# Nanobody variants against a Granulicatella DUF1659 domain-containing protein

The target is a DUF1659 domain-containing protein from Granulicatella.

Target sequence: MAKVFQKSTLEVFHMDEERGKAKRIKSLPNLVETADEEAVKEIGDALKTLMKETVSYVTVVSHYRHTIG

Starting nanobody, numbered sequentially along the chain: EVQLVESGGGLVQPGGSLRLSCAASRFPIYIFDMYWVRQAPGKGLEWVSEIKAEDGDTKYPDSVKGRFTISRDNAKNTLYLQMNSLRPEDTAVYYCAADLDEDSSPDNPGAAYRGQGTLVTVSS

Co-folded model of the target and the binder:
Amino acid sequence: MAKVFQKSTLEVFHMDEERGKAKRIKSLPNLVETADEEAVKEIGDALKTLMKETVSYVTVVSHYRHTIG
Amino acid sequence: EVQLVESGGGLVQPGGSLRLSCAASRFPIYIFDMYWVRQAPGKGLEWVSEIKAEDGDTKYPDSVKGRFTISRDNAKNTLYLQMNSLRPEDTAVYYCAADLDEDSSPDNPGAAYRGQGTLVTVSS
Repeated sequence: MAKVFQKSTLEVFHMDEERGKAKRIKSLPNLVETADEEAVKEIGDALKTLMKETVSYVTVVSHYRHTIG
Repeated sequence: EVQLVESGGGLVQPGGSLRLSCAASRFPIYIFDMYWVRQAPGKGLEWVSEIKAEDGDTKYPDSVKGRFTISRDNAKNTLYLQMNSLRPEDTAVYYCAADLDEDSSPDNPGAAYRGQGTLVTVSS
């Protein structure tokens, strides 16, 4: 059974403390499968420095296809 | 530090060619839509090329289509603009830019994060 990487997306969130809700302020497709914690931190740090809206955290969402035949 | 640094500008005769480079530091360009904008003396910013992160698709306005080619080398974290068949009206400061914020786009290039620019002068 082979596991095949499909894609990873880095999603950028701002936590609205007044409303108690997180808002997704940017979605970055094409995060490479090999991105480790250090790579994700580098991207997140750049976004915190450069974006107008406050970056509270980032989420990595990865999709893998598992062949079942 | 996070920065984009453009280079490769200079004086060139009409019909000539230049290759511009944009070296990014602590800013992994592969994940962002990237583009080149230019500002001619006394003029506003004009979008001149875009390369999409997702599929590498490229786009150009009619003013440069067929003459300019955007590319990137993700391993070197560097964006390029190959400019051929240069004309006097191509004279401008050229900036590389990244699509970071919701209101940035080729249609609103002033909102994009960009470097300090490199001057291209096309003159006889």

All structures and binding outcomes here are a model's predictions about the interface, not measurements.

## CDR1 and the target's hydrophobic side chains

Step 1 substitutes Y30I and I31A in the binder. Y30 rests against target V32, and I31 against target L28 and L31. The variant ranks far worse than the start, which remains the incumbent. It has no reliable pose, though smaller side chains plausibly leave this hydrophobic patch poorly covered.

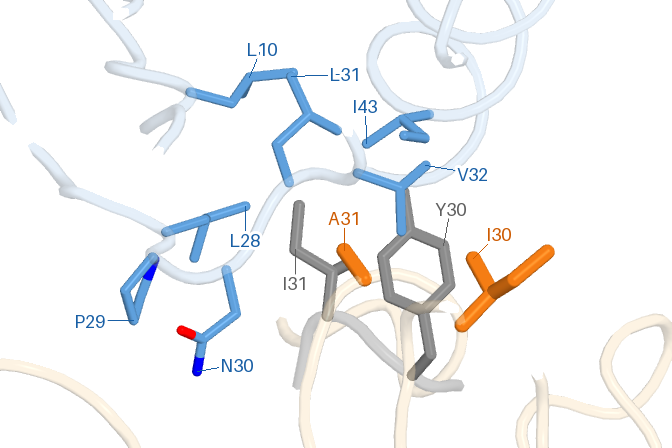
Binder Y30I and I31A, with old side chains gray, new ones orange, and target residues including L28, L31 and V32 blue. The close-ups each come from a single predicted structure, whose polar contacts are dashed; the text counts only contacts that most of the models share.

Step 2 pairs P28K with I31L. Binder P28 lies on target helix residue I43, while I31 meets target L28 and L31. The predicted loss is large, and the variant cannot be placed with confidence. A flexible, charged lysine may be a poor replacement for proline against isoleucine, but the two substitutions are not separated here.

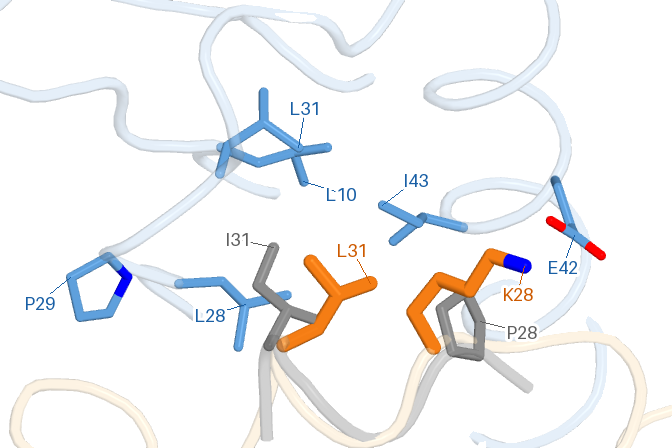
Binder P28K and I31L, laid onto the incumbent's pose, near target L28, L31, E42 and I43.

## CDR2 beside target P29 and N30

Step 3 makes A53S, at an alanine whose backbone hydrogen-bonds to target loop residue N30. It ranks better and becomes the incumbent. Serine keeps the backbone bond and adds a side-chain hydrogen bond to N30, so its hydroxyl is the likely source of the gain.

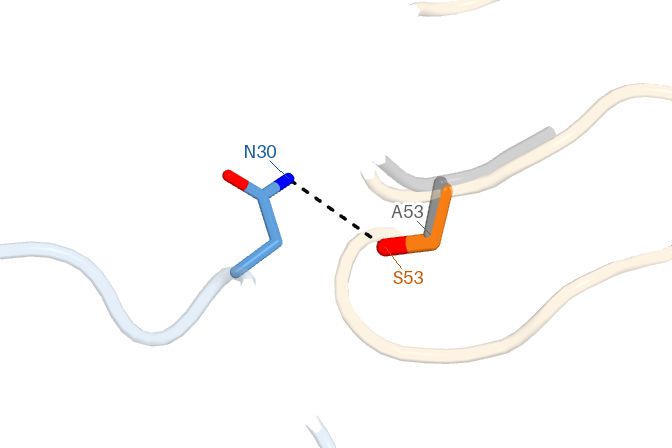
Binder A53S beside target N30.

Step 4 tries E54T, where the glutamate leans on target P29. The result is a predicted loss, and E54 stays. With no dependable pose for the variant, contacts cannot say why.

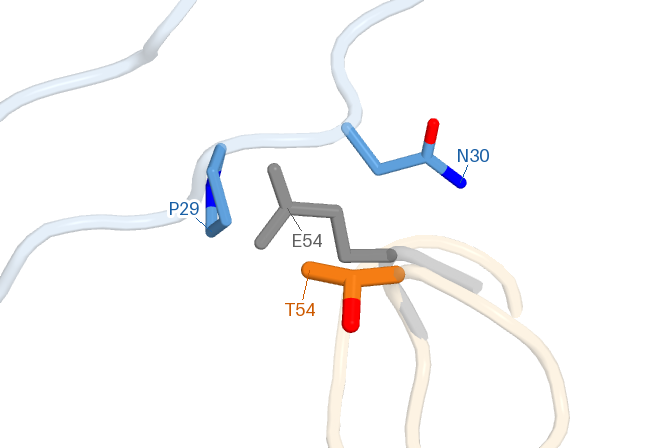
Binder E54T beside target P29 and N30.

## CDR3 between target K26 and K52

Step 5 combines D99K and L100V. Both old residues hydrogen-bond through their backbones to target strand residue K26, and L100 also touches target L50. The pair brings a large predicted gain and is carried forward. Both backbone bonds persist, and V100 contacts target M51 as well as L50. Elsewhere, binder Y30 gains a hydrogen bond to the backbone of target V32 and binder E102 a salt bridge to K26, while S53 loses its side-chain bond to target N30. Valine may fit this spot more snugly, or the charge reversal may settle the loop differently, and neither can be credited alone.

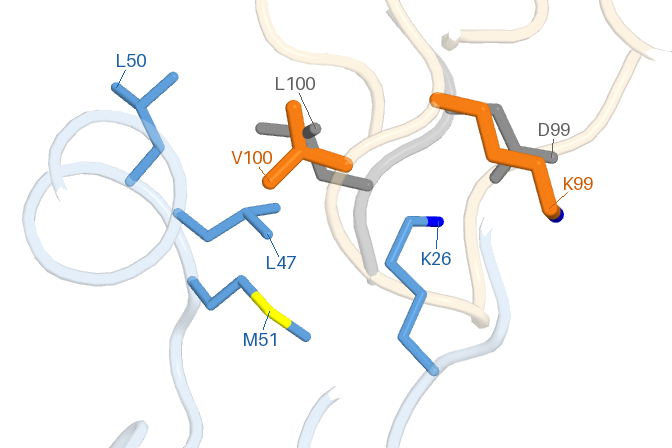
Binder D99K and L100V with target K26, L47, L50 and M51.

Step 6 is D101T. The aspartate sits against target M51 and K52 and hydrogen-bonds to the K52 backbone. This variant ranks far worse. Threonine holds no lasting contact, and the bonds from binder Y30 to target V32 and from binder K99 to target K26 disappear. The carboxylate probably anchors CDR3 in a way that a branched, neutral side chain cannot.

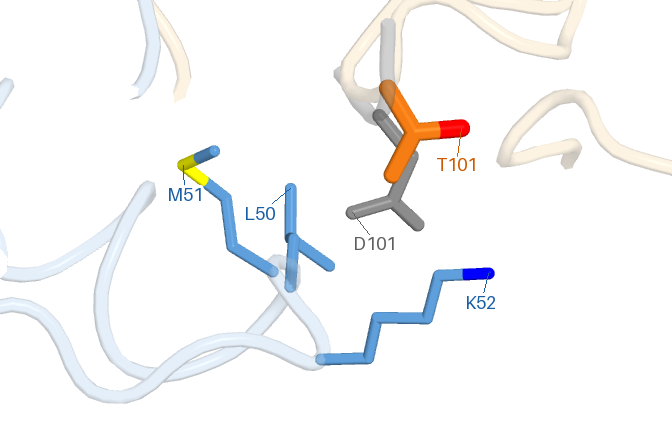
Binder D101T near target L50, M51 and K52.

## The target's helical face and the edge at P29

Step 7 introduces R26N in CDR1, where the arginine only grazes target E42 and A46. A large predicted loss follows. Asparagine grazes the same residues, but binder V2 leaves target L50 and binder K99 loses its backbone bond to target K26. Local contacts do not explain a loss this size, so the effect may be indirect.

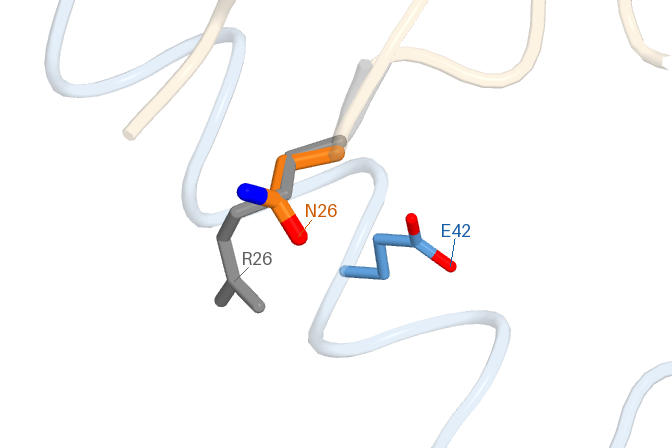
Binder R26N near target E42.

Step 8 makes F27D, replacing a ring that lies against target L50. The design ranks far worse and yields no trustworthy pose. A likely reason is that aspartate gives up hydrophobic packing and is costly to strip of water beside a leucine.

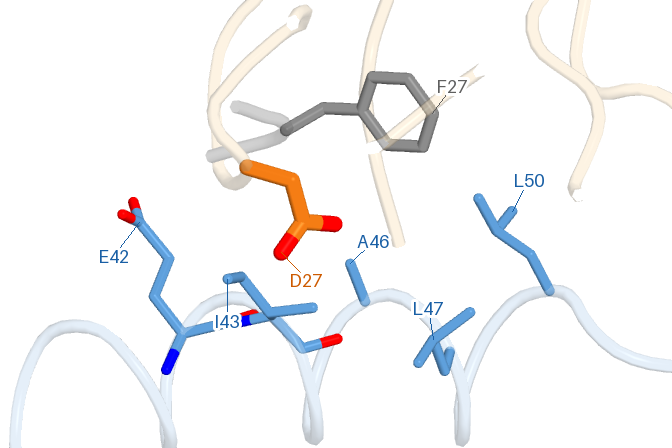
Binder F27D, laid onto the incumbent's pose, with target I43, A46, L47 and L50.

Step 9 joins E54I in CDR2 to Y113V in CDR3. E54 contacts target P29, and Y113 contacts target L50. Together they give a large predicted loss. Both new residues keep those partners, yet binder P28 parts from target E42 and the K99 backbone bond to target K26 is lost. Valine may cover L50 less fully than tyrosine, although the isoleucine could also contribute.

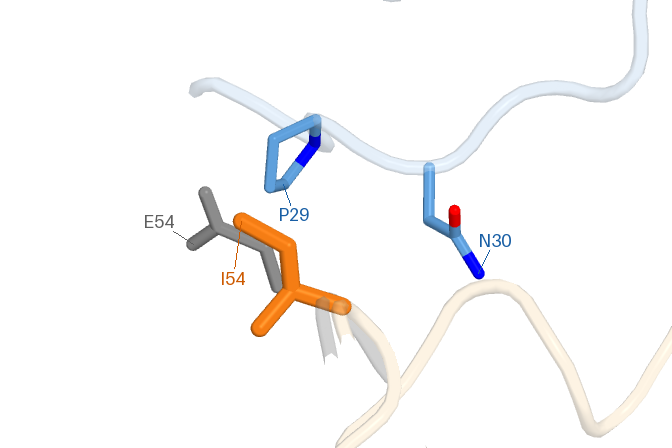
Binder E54I beside target P29 and N30.

## CDR3 and CDR1 against the target's loops and strand

Step 10 tests D101G, at the aspartate that touches target M51 and K52 and bonds to the K52 backbone. It ranks far worse than the incumbent. Glycine merely brushes target K26, and binder Y30 loses its bond to target V32. Since threonine also fares badly, the missing aspartate contacts are a likelier cause than crowding.

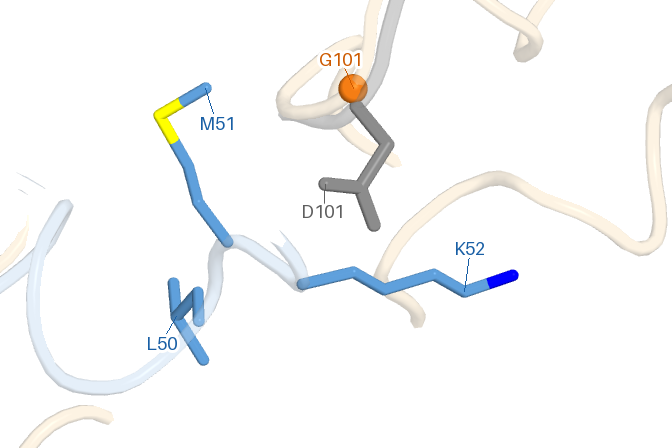
Binder D101G near target L50, M51 and K52.

Step 11 exchanges aromatic residues with F32Y and Y113H. F32 nestles among target K26, L28 and L47, and Y113 meets target L50. The outcome is a large predicted loss. Y32 retains L28 and L47 but not K26, H113 stays on L50, and binder P28 loses target E42. A hydroxyl at 32 or a smaller, more polar ring at 113 may suit these leucines poorly, but their shares are unknown.

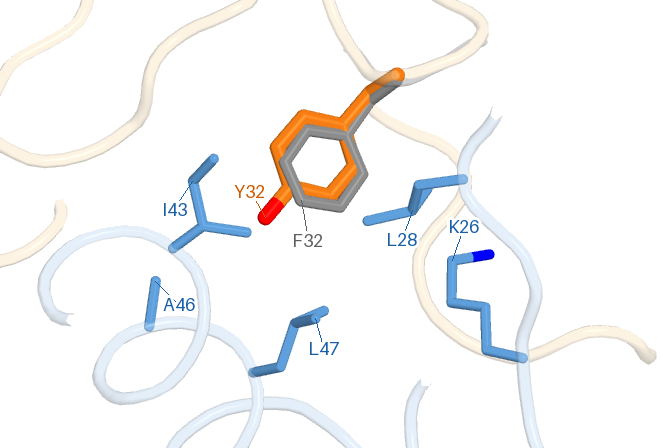
Binder F32Y among target K26, L28, I43, A46 and L47.

Step 12 applies Y30V and K99W. Y30 both touches target V32 and bonds to its backbone, while the K99 backbone bonds to target K26. The variant ranks far worse, and its placement is uncertain. As in step 1, losing the tyrosine may matter, though here the bulky tryptophan is also a candidate.

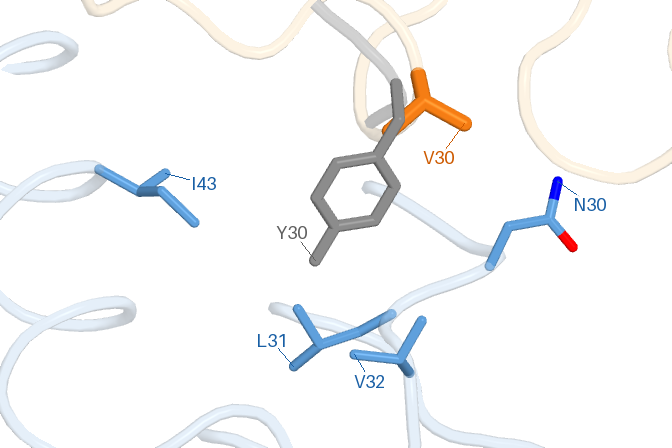
Binder Y30V near target N30, L31, V32 and I43.

## Around target residues 28 to 31

Step 13 brings together S53Q, E54N and A112F. The S53 backbone bonds to target N30, E54 rests on target P29, and A112 has no stable target contact. The combination ranks better, and all three substitutions enter the incumbent. Q53 lies against P29 and hydrogen-bonds to both the P29 backbone and N30. N54 only skims N30, F112 finds no steady partner, and binder K99 loses its bond to target K26. The longer reach of glutamine's amide is a plausible explanation, but no variant isolates it.

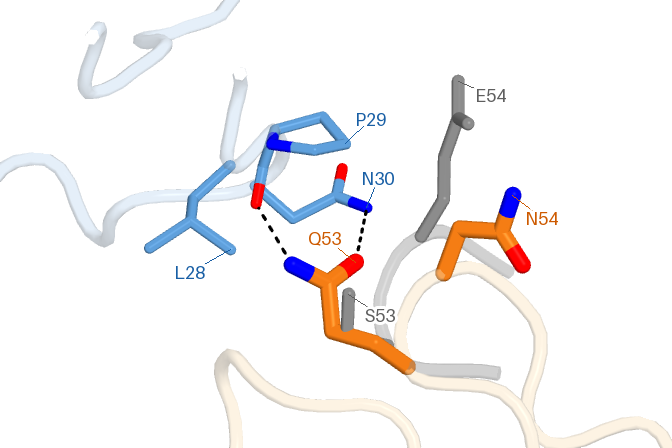
Binder S53Q and E54N with target L28, P29 and N30.

Step 14 makes I31L and N54E. Binder I31 contacts target L28, L31 and I43, and N54 lightly touches target N30. The ranking is essentially unchanged, so the incumbent stands. The new leucine keeps target L31 and I43 but loses L28, while E54 rests on P29 and makes a backbone bond to N30. Binder R26 gains packing and a salt bridge with target E42, as binder P28 loses E42 and Q53 loses its bond to N30. These changes may cancel out. Leucine appears tolerable here, which casts suspicion on P28K in step 2.

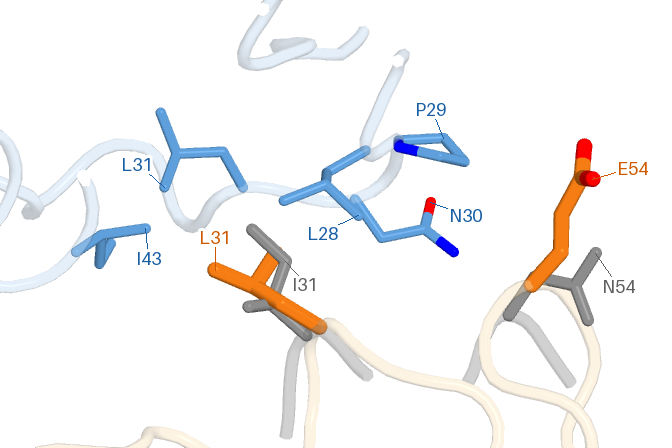
Binder I31L and N54E with target L28, P29, N30, L31 and I43.

## CDR2 and the acidic stretch of CDR3

Step 15 couples Q53F with E102Q. Q53 hydrogen-bonds to target P29 and N30, and E102 forms a salt bridge with target K26. There is a large predicted loss, and no convincing pose emerges. Phenylalanine cannot make the amide's hydrogen bonds and glutamine lacks the charge for a salt bridge, so either may be responsible.

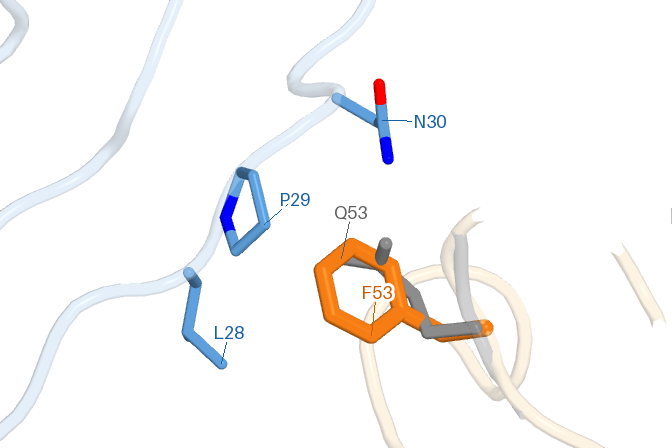
Binder Q53F, laid onto the incumbent's pose, near target L28, P29 and N30.

Step 16 comprises N54E, D57S and E102Y. N54 skims target N30, D57 has no persistent target contact, and E102 pairs with target K26. This design ranks far worse. E54 regains P29 and a backbone bond to N30, S57 stays unengaged, and Y102 lies against target K26 and M51. Binder F27 picks up target A46, and F32 gains target A46 and L50 while losing L28. Binder V2 also leaves L50, and Q53 loses its N30 bond. Because N54E is part of the neutral step 14, the lost salt bridge is a reasonable suspect, though D57S is not excluded.

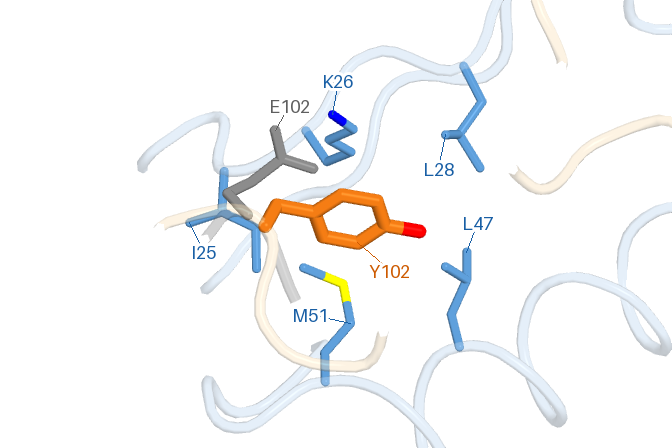
Binder E102Y near target I25, K26, L28, L47 and M51.

Step 17 substitutes Q53S, D101Y and E102S. Q53 bonds to target P29 and N30, D101 holds target M51 and K52, and E102 bridges to target K26. The predicted loss is large. The binder shifts position, leaving S53 in faint contact with N30, Y101 in faint contact with K26, and S102 without a steady partner. Binder D103 also loses its salt bridge to K52. Removing several polar anchors at once probably lets the interface slip.

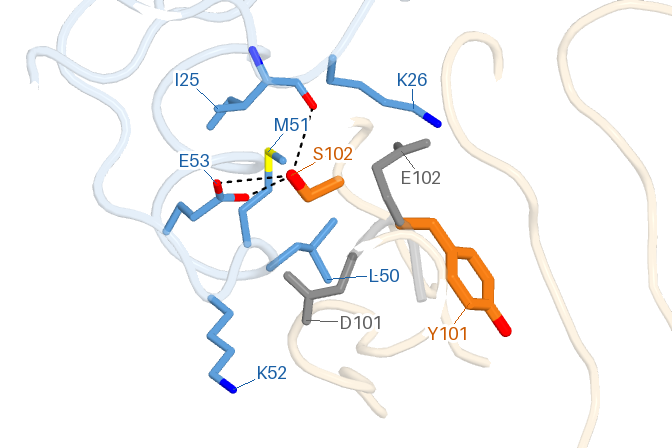
Binder D101Y and E102S near target K26, L50, M51 and K52.

## What the target asks of a binder

The best design overall comes from step 13 and ranks far better than the start. Relative to the start it carries A53Q, E54N, D99K, L100V and A112F, and its interface is predicted with confidence.

Final sequence: EVQLVESGGGLVQPGGSLRLSCAASRFPIYIFDMYWVRQAPGKGLEWVSEIKQNDGDTKYPDSVKGRFTISRDNAKNTLYLQMNSLRPEDTAVYYCAAKVDEDSSPDNPGAFYRGQGTLVTVSS

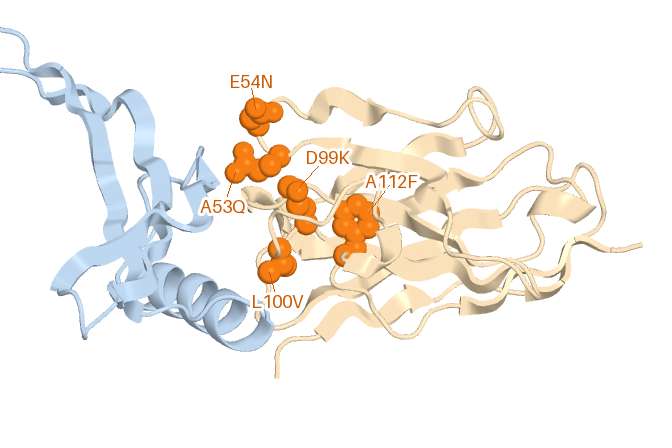
The final complex, with the target pale blue, the binder pale orange, and side chains that differ from the start as orange spheres.

The predictions favor hydrophobic cover over the target's helical face and neighbouring strand. Binder V2, F27, V100 and Y113 gather around target L50, while binder P28, I31 and F32 cover target I43, L28, L31 and L47. Rings are favored at binder positions 27, 30, 32 and 113, with Y30 also bonding to the backbone of target V32. Position 31 appears to accept isoleucine or leucine.

Around that core, the predictions favor specific polar partners. These are a hydrogen-bonding side chain such as glutamine at 53 for target P29 and N30, aspartate at 101 for the target K52 backbone, and acids at 102 and 103 for target K26 and K52. K99 and V100 are supported as a pair, while the separate value of N54 and F112 is unknown.

The clearest things to avoid, each a predicted loss on its own, are aspartate at 27, threonine or glycine at 101, asparagine in place of R26 and, less severely, threonine at 54. Combined substitutions also argue against shrinking the hydrophobic residues of CDR1, placing lysine at 28, or giving up the charge at 102.